The target is the ricin B-type lectin domain of SNAI', a ribosome-inactivating protein from the elder, Sambucus nigra. The site is a patch of short strands and loops, where a tryptophan and several aliphatic side chains sit among charged and polar neighbours.

The target's sequence is: VEPLVTFIVGYEQMCLETNPGNNDVSLGDCSVKSASKVDQKWALYGDGTIRVNNDRSLCVTSEGKSSNEPIIILKCLGWANQRWVFNTDGTISNPDSKLVMHVDQNDVPLRKIILSHPSGTSNQQWIAS

The starting design is a 63-residue minibinder with three helices: GPKPGEASVRMTARKFIQLLILSGNEAEAERALARYGPDDEIFVSREELERAKRERRERRARR

The two are predicted to dock like this:
């Protein structure tokens, strides 16, 4: 079964992105240009991994299980901190920690992505499109 | 393991392995992956941990 390839649009209509060779994940203006230096397309696999579309060996990963842990890119290892669920309430959760992807509003302009407790706020809302 | 007399830090193997990968220490990471499960508790020397953290910062700065 082929993975779904998609943008992941979040806070302020910005797209989840990473740079080639970079282990960081952030938000950036959504772009469809192939000349962009960032990767904004993700492959959503049936095992719950969210992978860099241009390098399917790389997975969205929480560094730990606690609130405020950074979300990064790391090689896919089959670990529980690399499994994600897109929920009908708009959150993206990690079942192992029971925490959700959260845009850290205090880290402007970088817009760092972290794990956080569900709060019902717009910085925890995501759409795969 | 930590050297005799060296301060050490207790952490999960997962956290240490992630740092090794992020810092570019792939051979060390592969050895740790072969030895430990991600939830294993291990002791890492503070000096080794701080070196890896410094290497990670240097790699991020070069991007």
């Amino acid at each position: 079964v082929e993975p779904l390839v998609t943008f992941i649009v979040g806070y302020e209509q910005m797209c989840l992105e990473t740079n080639p060779g970079n282990n960081d994940v952030s938000l950036g203006d959504c772009s469809v240009k192939s000349a962009s230096k960032v990767d904004q397309k993700w492959a959503l696999y049936g095992d719950g991994t969210i992978r860099v579309n241009n390098d399917r060996s790389l997975c969205v990963t929480s560094e730990g299980k606690s609130s405020n842990e950074p979300i990064i890119i790391l090689k896919c290892l089959g670990w529980a901190n690399q499994r994600w669920v897109f929920n009908t309430d708009g959150t993206i959760s990690n079942p192992d920690s029971k925490l959700v992807m959260h845009v850290d509003q205090n880290d402007v302009p970088l817009r760092k992505i972290i794990l956080s407790h569900p709060s019902g706020t717009s910085n925890q809302q995501w759409i795969a499109s | 393991g930590p050297k005799p007399g060296e301060a050490s830090v207790r952490m999960t193997a997962r956290k240490f392995i992630q740092l090794l990968i992020l810092s570019g220490n792939e051979a060390e990471a592969e050895r740790a992956l072969a030895r430990y499960g991600p939830d294993d508790e291990i002791f890492v020397s503070r000096e080794e941990l701080e070196r890896a953290k410094r290497e990670r910062r240097e790699r991020r700065a070069r991007r």

Nothing here was measured at the bench: every structure and every effect on binding comes from a computational prediction.

At the start, the binder's first helix lies against the target's Ile72, Leu74 and Trp79. Its second helix meets target Lys75, Leu77 and Trp79, and its third reaches target Asp24 and Glu63. Each variant is built on, and compared with, the best design so far, called the parent.

The first variant has valine in place of Leu22, in the first helix, and histidine in place of Arg63, at the binder's tail. Predicted binding is reduced. Leu22 touches the target's Asn23, Ile72 and Leu74, whereas the shorter valine reaches only Asn23. The histidine keeps a hydrogen bond to the backbone of target Gly21, so the lost hydrophobic contact is the likelier cause.

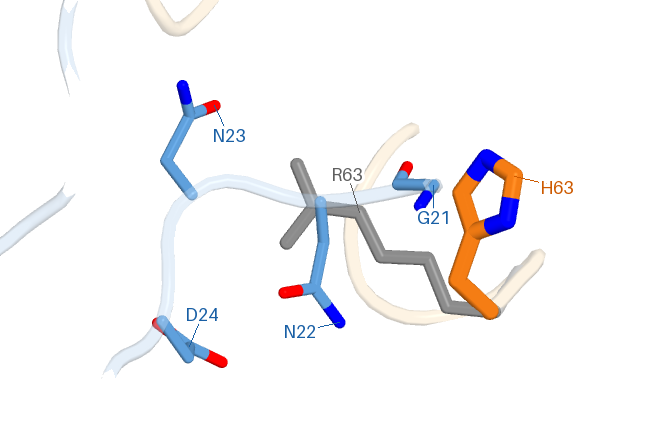
Histidine in place of Arg63 near target Gly21 and Asn22, with the old side chain gray, the new one orange and target residues blue. Dashes in these pictures mark polar contacts in a single prediction; a bond that most other predictions lack is treated as absent in the text.

With tyrosine in place of Pro38, in a binder loop, predicted binding is reduced. Proline rests on the target's Trp79. Tyrosine keeps that contact and adds others, including hydrogen bonds to target Asp96 and the Asn81 backbone, while binder Gln18 slips off target Leu74. The contacts do not readily explain the result, though proline's rigidity may help shape the loop.

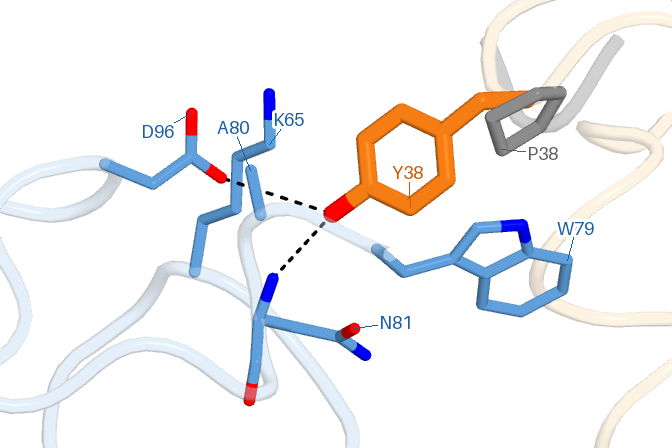
Tyrosine in place of Pro38, with target Trp79, Asn81 and Asp96.

Alanine in place of Arg62 and glutamine in place of Arg63 give slightly improved predicted binding. Position 62 has no lasting contact either way, and the glutamine only grazes target Gly21, giving up arginine's hydrogen bond there and its contact with target Asn22. No new interaction accounts for the gain, but the tail's contacts appear dispensable. This variant becomes the parent.

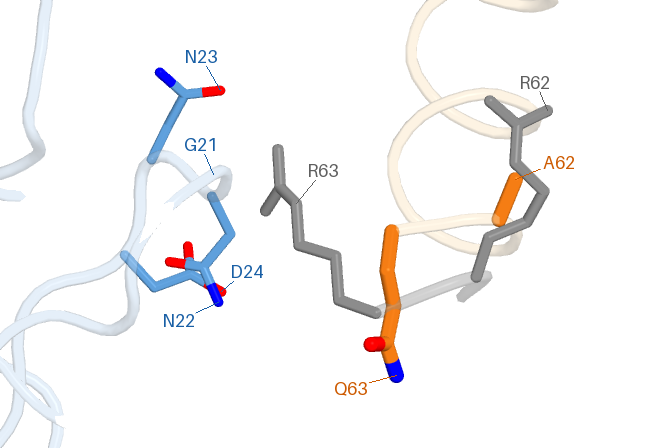
Alanine and glutamine in place of Arg62 and Arg63, near target Gly21 and Asn22.

Next come methionine in place of Arg14 and arginine in place of Phe16, both in the first helix, and predicted binding is improved. Methionine keeps the contact with target Trp79 and adds Asn81, while position 16 stays out of the interface. Two salt bridges also appear, from binder Lys15 to target Glu69 and from binder Asp39 to target Lys65. Removing a positive charge near that target lysine may help, although neither substitution is tested alone. Both are carried forward.

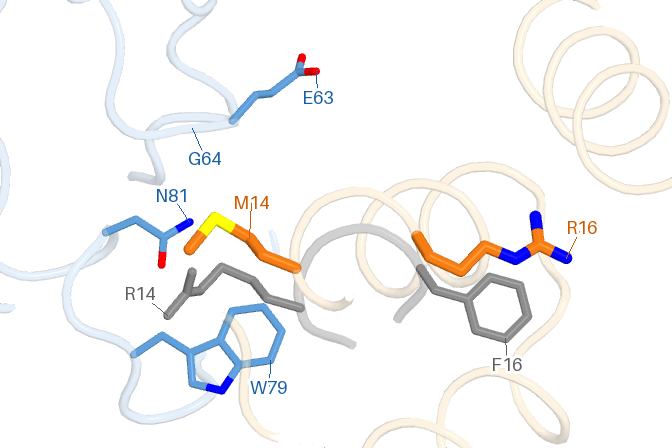
Methionine and arginine in place of Arg14 and Phe16, with target Trp79 and Asn81.

In the second helix, tryptophan in place of Glu30 and phenylalanine in place of Leu33 leave predicted binding greatly reduced. The new rings do touch the target, tryptophan at Lys75 and Leu77, and phenylalanine at leucine's old partners, Leu77 and Trp79. But target Lys75 loses its salt bridges to both Glu26 and Glu30 of the binder, along with its contact with binder Ile21. Aromatic bulk seems a poor trade for that charge pairing.

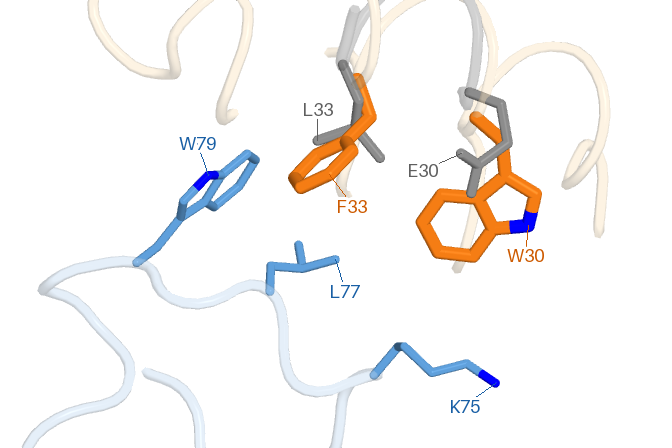
Tryptophan and phenylalanine in place of Glu30 and Leu33, beside target Lys75, Leu77 and Trp79.

Predicted binding is slightly reduced with arginine in place of Met14 and leucine in place of Ala52. The restored arginine touches target Trp79 but not Asn81, and the salt bridges from binder Lys15 and Asp39 disappear. Position 52, in the third helix, has no stable target contact, which points tentatively to position 14.

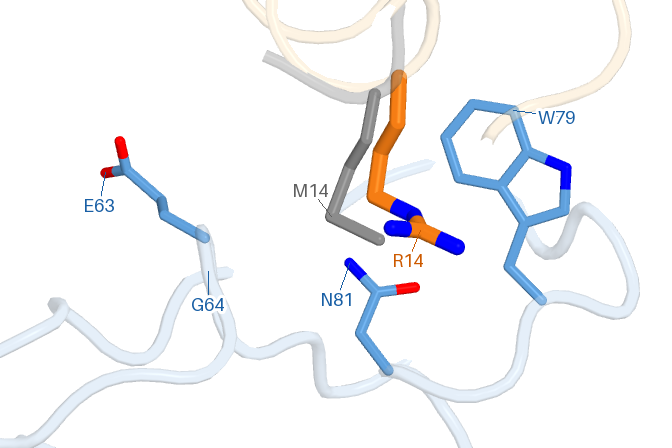
Arginine in place of Met14, with target Trp79 and Asn81.

A variant with tyrosine in place of Ile17 and glutamine in place of Asp39 shows sharply reduced predicted binding. In the parent, the first-helix isoleucine leans on target Trp79 and the loop aspartate pairs with target Lys65. The variant cannot be placed reliably on the target, so crowding at the tryptophan and loss of the charge pair are only possible explanations.

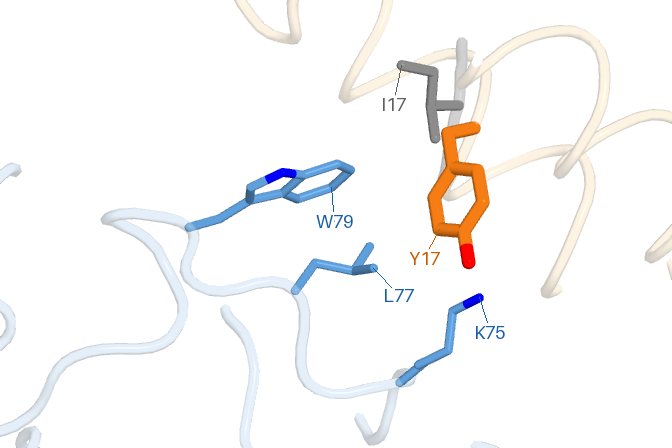
Tyrosine in place of Ile17, with target Lys75, Leu77 and Trp79.

With methionine in place of Gln18, in the first helix, predicted binding is slightly improved. Glutamine hydrogen-bonds to the target's Asn81 and Glu63 backbone. Methionine gives up both bonds but still lies against target Glu63 and Leu74. A flexible nonpolar chain may suit this spot beside a leucine, since a buried amide must repay the cost of shedding water. The substitution joins the parent.

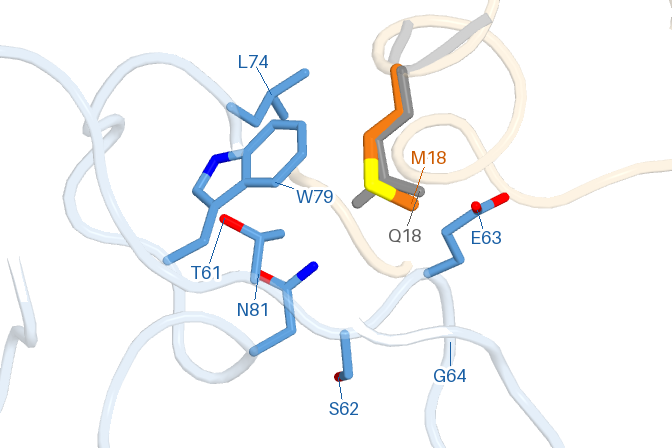
Methionine in place of Gln18, among target Glu63, Leu74 and Asn81.

Valine in place of Ile21, together with isoleucine in place of Leu33, greatly reduces predicted binding. The first-helix valine still meets target Leu74 and Lys75, but position 33 now touches target Leu77 without Trp79, and binder Met14 loses target Asn81. Isoleucine branches closer to the backbone than leucine, which may give it the wrong shape to span both partners.

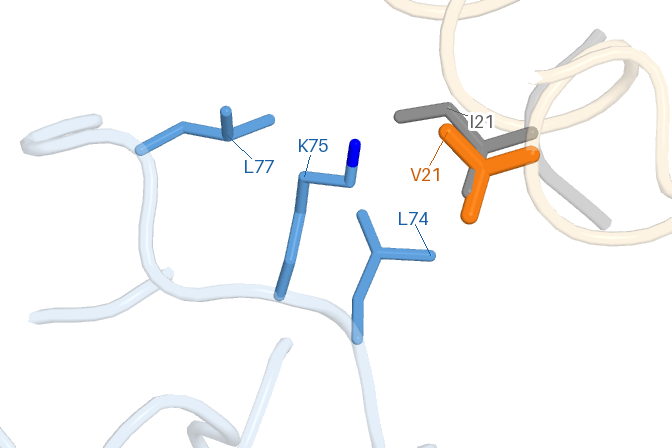
Valine in place of Ile21, beside target Leu74, Lys75 and Leu77.

When tyrosine stands in place of Lys15 and asparagine in place of Asp39, predicted binding is greatly reduced. The parent's lysine bonds to the target's Glu69 and Glu63 backbone, and its aspartate to target Lys65. Neutral replacements cannot form either salt bridge, a plausible cause, but the modelled placement is too uncertain to show their contacts.

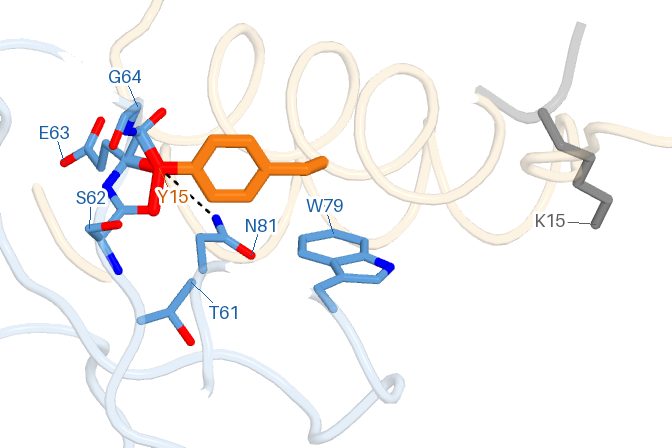
Tyrosine in place of Lys15 near target Glu63 and Gly64, with the old binder laid onto the new pose.

Another variant has leucine in place of Ile21 and valine in place of Leu33, and its predicted binding is reduced. Each position drops a target partner: 21 keeps Leu74 but loses Lys75, and 33 keeps Leu77 but loses Trp79. The salt bridges from binder Lys15 and Glu26 go too. Hydrophobic character alone appears insufficient here.

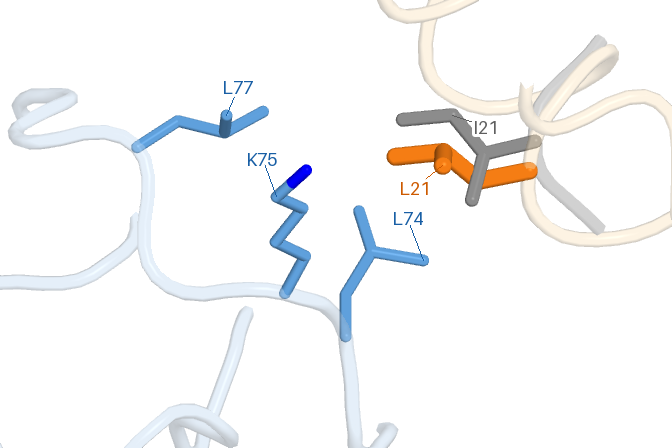
Leucine in place of Ile21, with target Leu74, Lys75 and Leu77.

Histidine in place of Lys15 and valine in place of Pro38 reduce predicted binding. Histidine preserves the hydrogen bond to the target's Glu63 backbone but, being shorter and mostly neutral, makes no salt bridge to Glu69. Valine touches target Trp79 as proline does, yet binder Leu33 loses that ring and binder Asp39 loses target Lys65. Either substitution could be responsible.

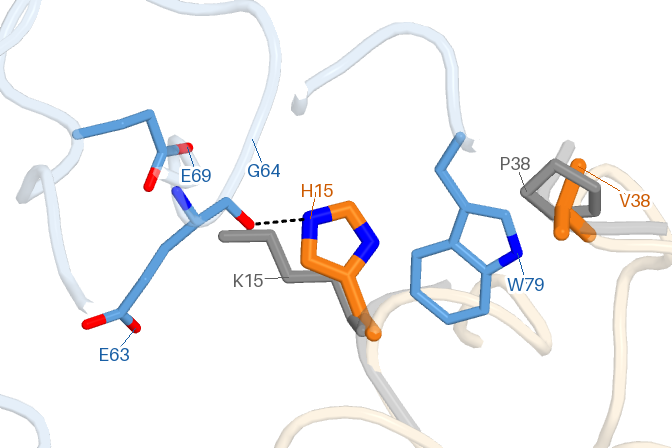
Histidine and valine in place of Lys15 and Pro38, with target Glu63, Glu69 and Trp79.

With tyrosine in place of Asp39 and leucine in place of Arg60, predicted binding is strongly reduced. Tyrosine exchanges the salt bridge to target Lys65 for a hydrogen bond to target Asp96. In the third helix, leucine only brushes target Asp24, with which arginine pairs. Losing two charge pairs probably outweighs the new bond.

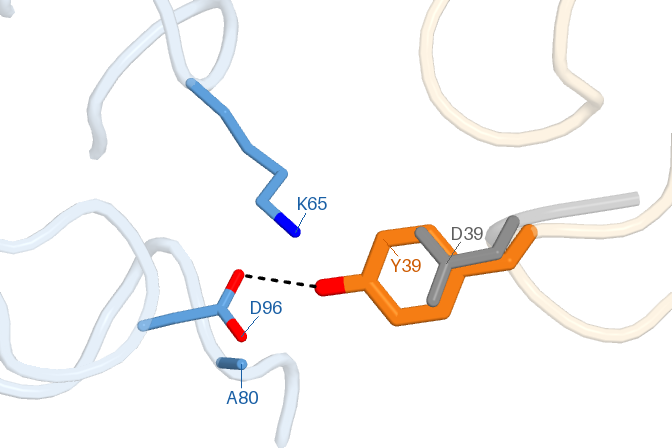
Tyrosine in place of Asp39, with target Lys65, Ala80 and Asp96.

Putting glutamine in place of Met18 and valine in place of Leu33 greatly reduces predicted binding. Glutamine recovers its two hydrogen bonds, but valine falls short of target Trp79, and binder Glu30 parts from target Lys75. Since glutamine and methionine differ only slightly when compared alone, suspicion falls mainly on the valine.

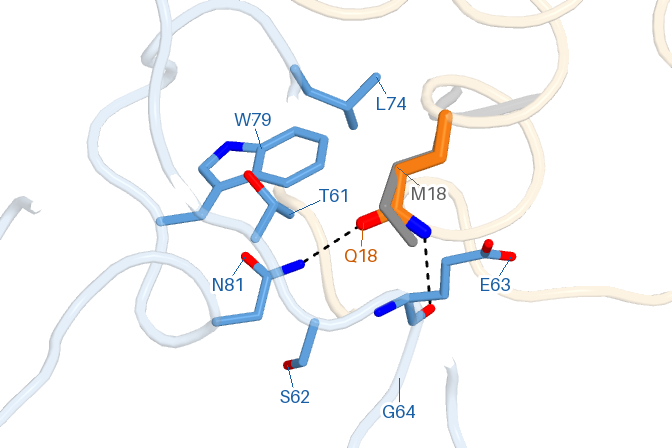
Glutamine in place of Met18, among target Glu63, Leu74 and Asn81.

Leucine in place of Ile21, this time alone, gives reduced predicted binding. It keeps target Leu74 but loses Lys75, whose salt bridge to binder Glu26 also breaks. The two side chains are isomers, so shape is the likely issue: isoleucine may help hold the target lysine where the glutamate can reach it.

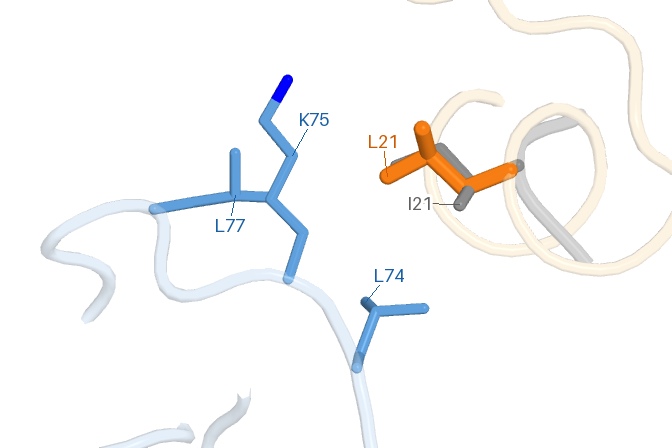
Leucine in place of Ile21, beside target Leu74 and Lys75.

For arginine in place of Met18 and phenylalanine in place of Leu33, predicted binding is greatly reduced. The parent's methionine touches target Glu63 and Leu74, and its leucine touches target Leu77 and Trp79. No trustworthy arrangement emerges for the variant, so a charge or a larger ring disturbing this patch remains a guess.

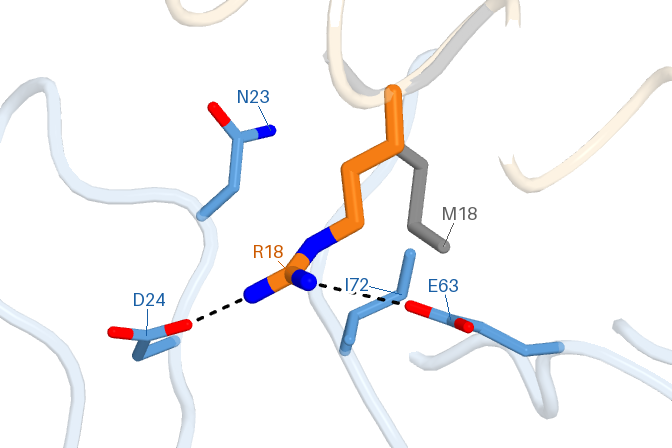
Arginine in place of Met18 near target Asp24, Glu63 and Ile72, with the old binder laid onto the new pose.

In the third helix, valine in place of Ala52 and tyrosine in place of Arg56 sharply reduce predicted binding. Neither new residue holds onto the target, and arginine's salt bridge to target Glu63 is gone. The second helix also loses both bridges to target Lys75 and its contact with Leu77, suggesting that Arg56 helps seat the whole binder.

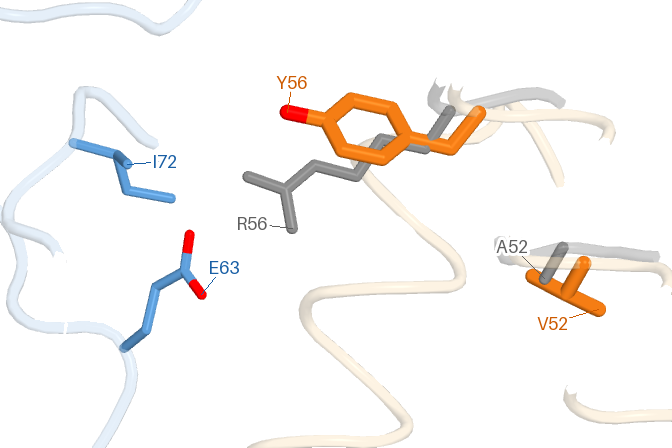
Valine and tyrosine in place of Ala52 and Arg56, with target Glu63 and Ile72.

Aspartate in place of Ala7 and threonine in place of Ser8 leave predicted binding essentially unchanged. These loop and strand positions make no lasting target contact before or after, which fits the result. The parent is kept.

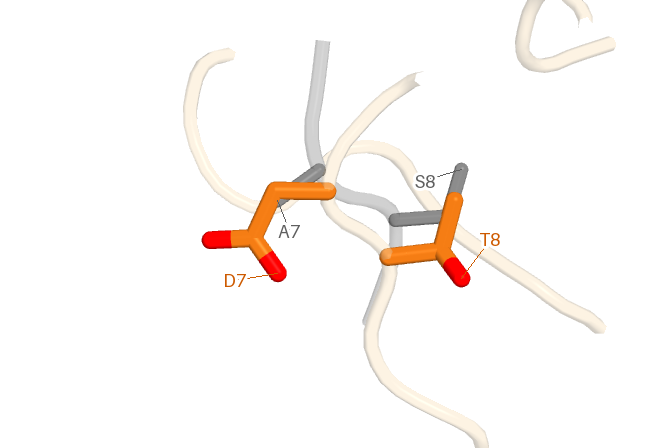
Aspartate and threonine in place of Ala7 and Ser8, with no target residue near enough to draw.

Arginine in place of Met14 and leucine in place of Ala52 return, now on the parent carrying Met18, and predicted binding is about unchanged. Position 52 again makes no steady contact. Arginine keeps target Trp79, loses Asn81 and sits near the like charge of Lys65, while the bridges from binder Lys15 and Asp39 vanish. The contacts suggest a bigger penalty than appears, so Met14 and those bridges may be only modest contributors. The parent stays.

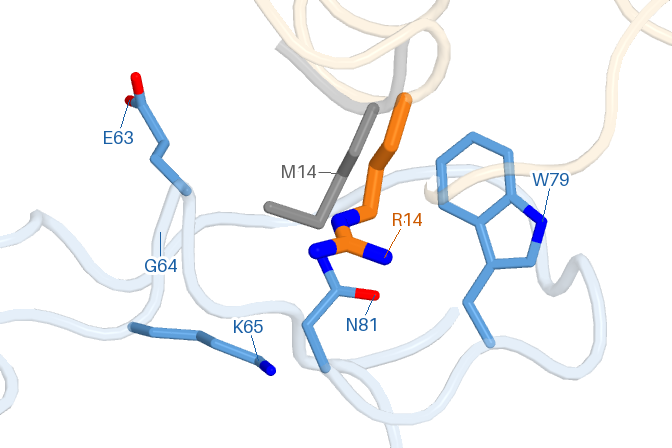
Arginine in place of Met14, with target Lys65, Trp79 and Asn81.

The best design therefore has methionine in place of both Arg14 and Gln18, arginine in place of Phe16, alanine in place of Arg62 and glutamine in place of Arg63. Its predicted binding is greatly improved over the start, and its interface is modelled with confidence.

Its sequence is: GPKPGEASVRMTAMKRIMLLILSGNEAEAERALARYGPDDEIFVSREELERAKRERRERRAAQ

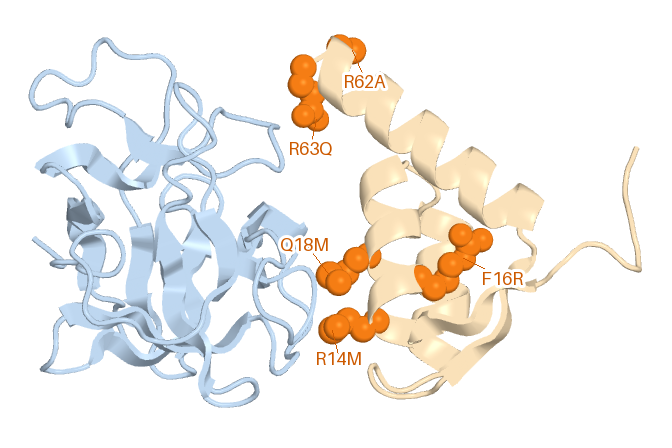
The whole final complex, with the target pale blue, the binder pale orange and side chains that differ from the start as orange spheres.

For this target, the predictions favor a closely fitted nonpolar centre. Binder Met14, Ile17, Leu33 and Pro38 gather around target Trp79, while binder Met18, Ile21 and Leu22 cover target Leu74. Single substitutions support isoleucine over leucine at 21 and, slightly, methionine over glutamine at 18. Every variant replacing Leu33 fares worse, though each carries a second substitution.

Around that centre, the predictions favor complementary charges: binder Glu26 and Glu30 for target Lys75, binder Arg56 for target Glu63, and binder Arg60 for target Asp24. Binder Lys15 and Asp39, facing target Glu69 and Lys65, also look worth keeping, although their bridges can lapse at little cost. The changes to avoid, judging mostly from paired substitutions, are neutralizing these charges, shortening or rebranching the central aliphatic side chains, and adding aromatic rings at the interface, even where they make extra contacts.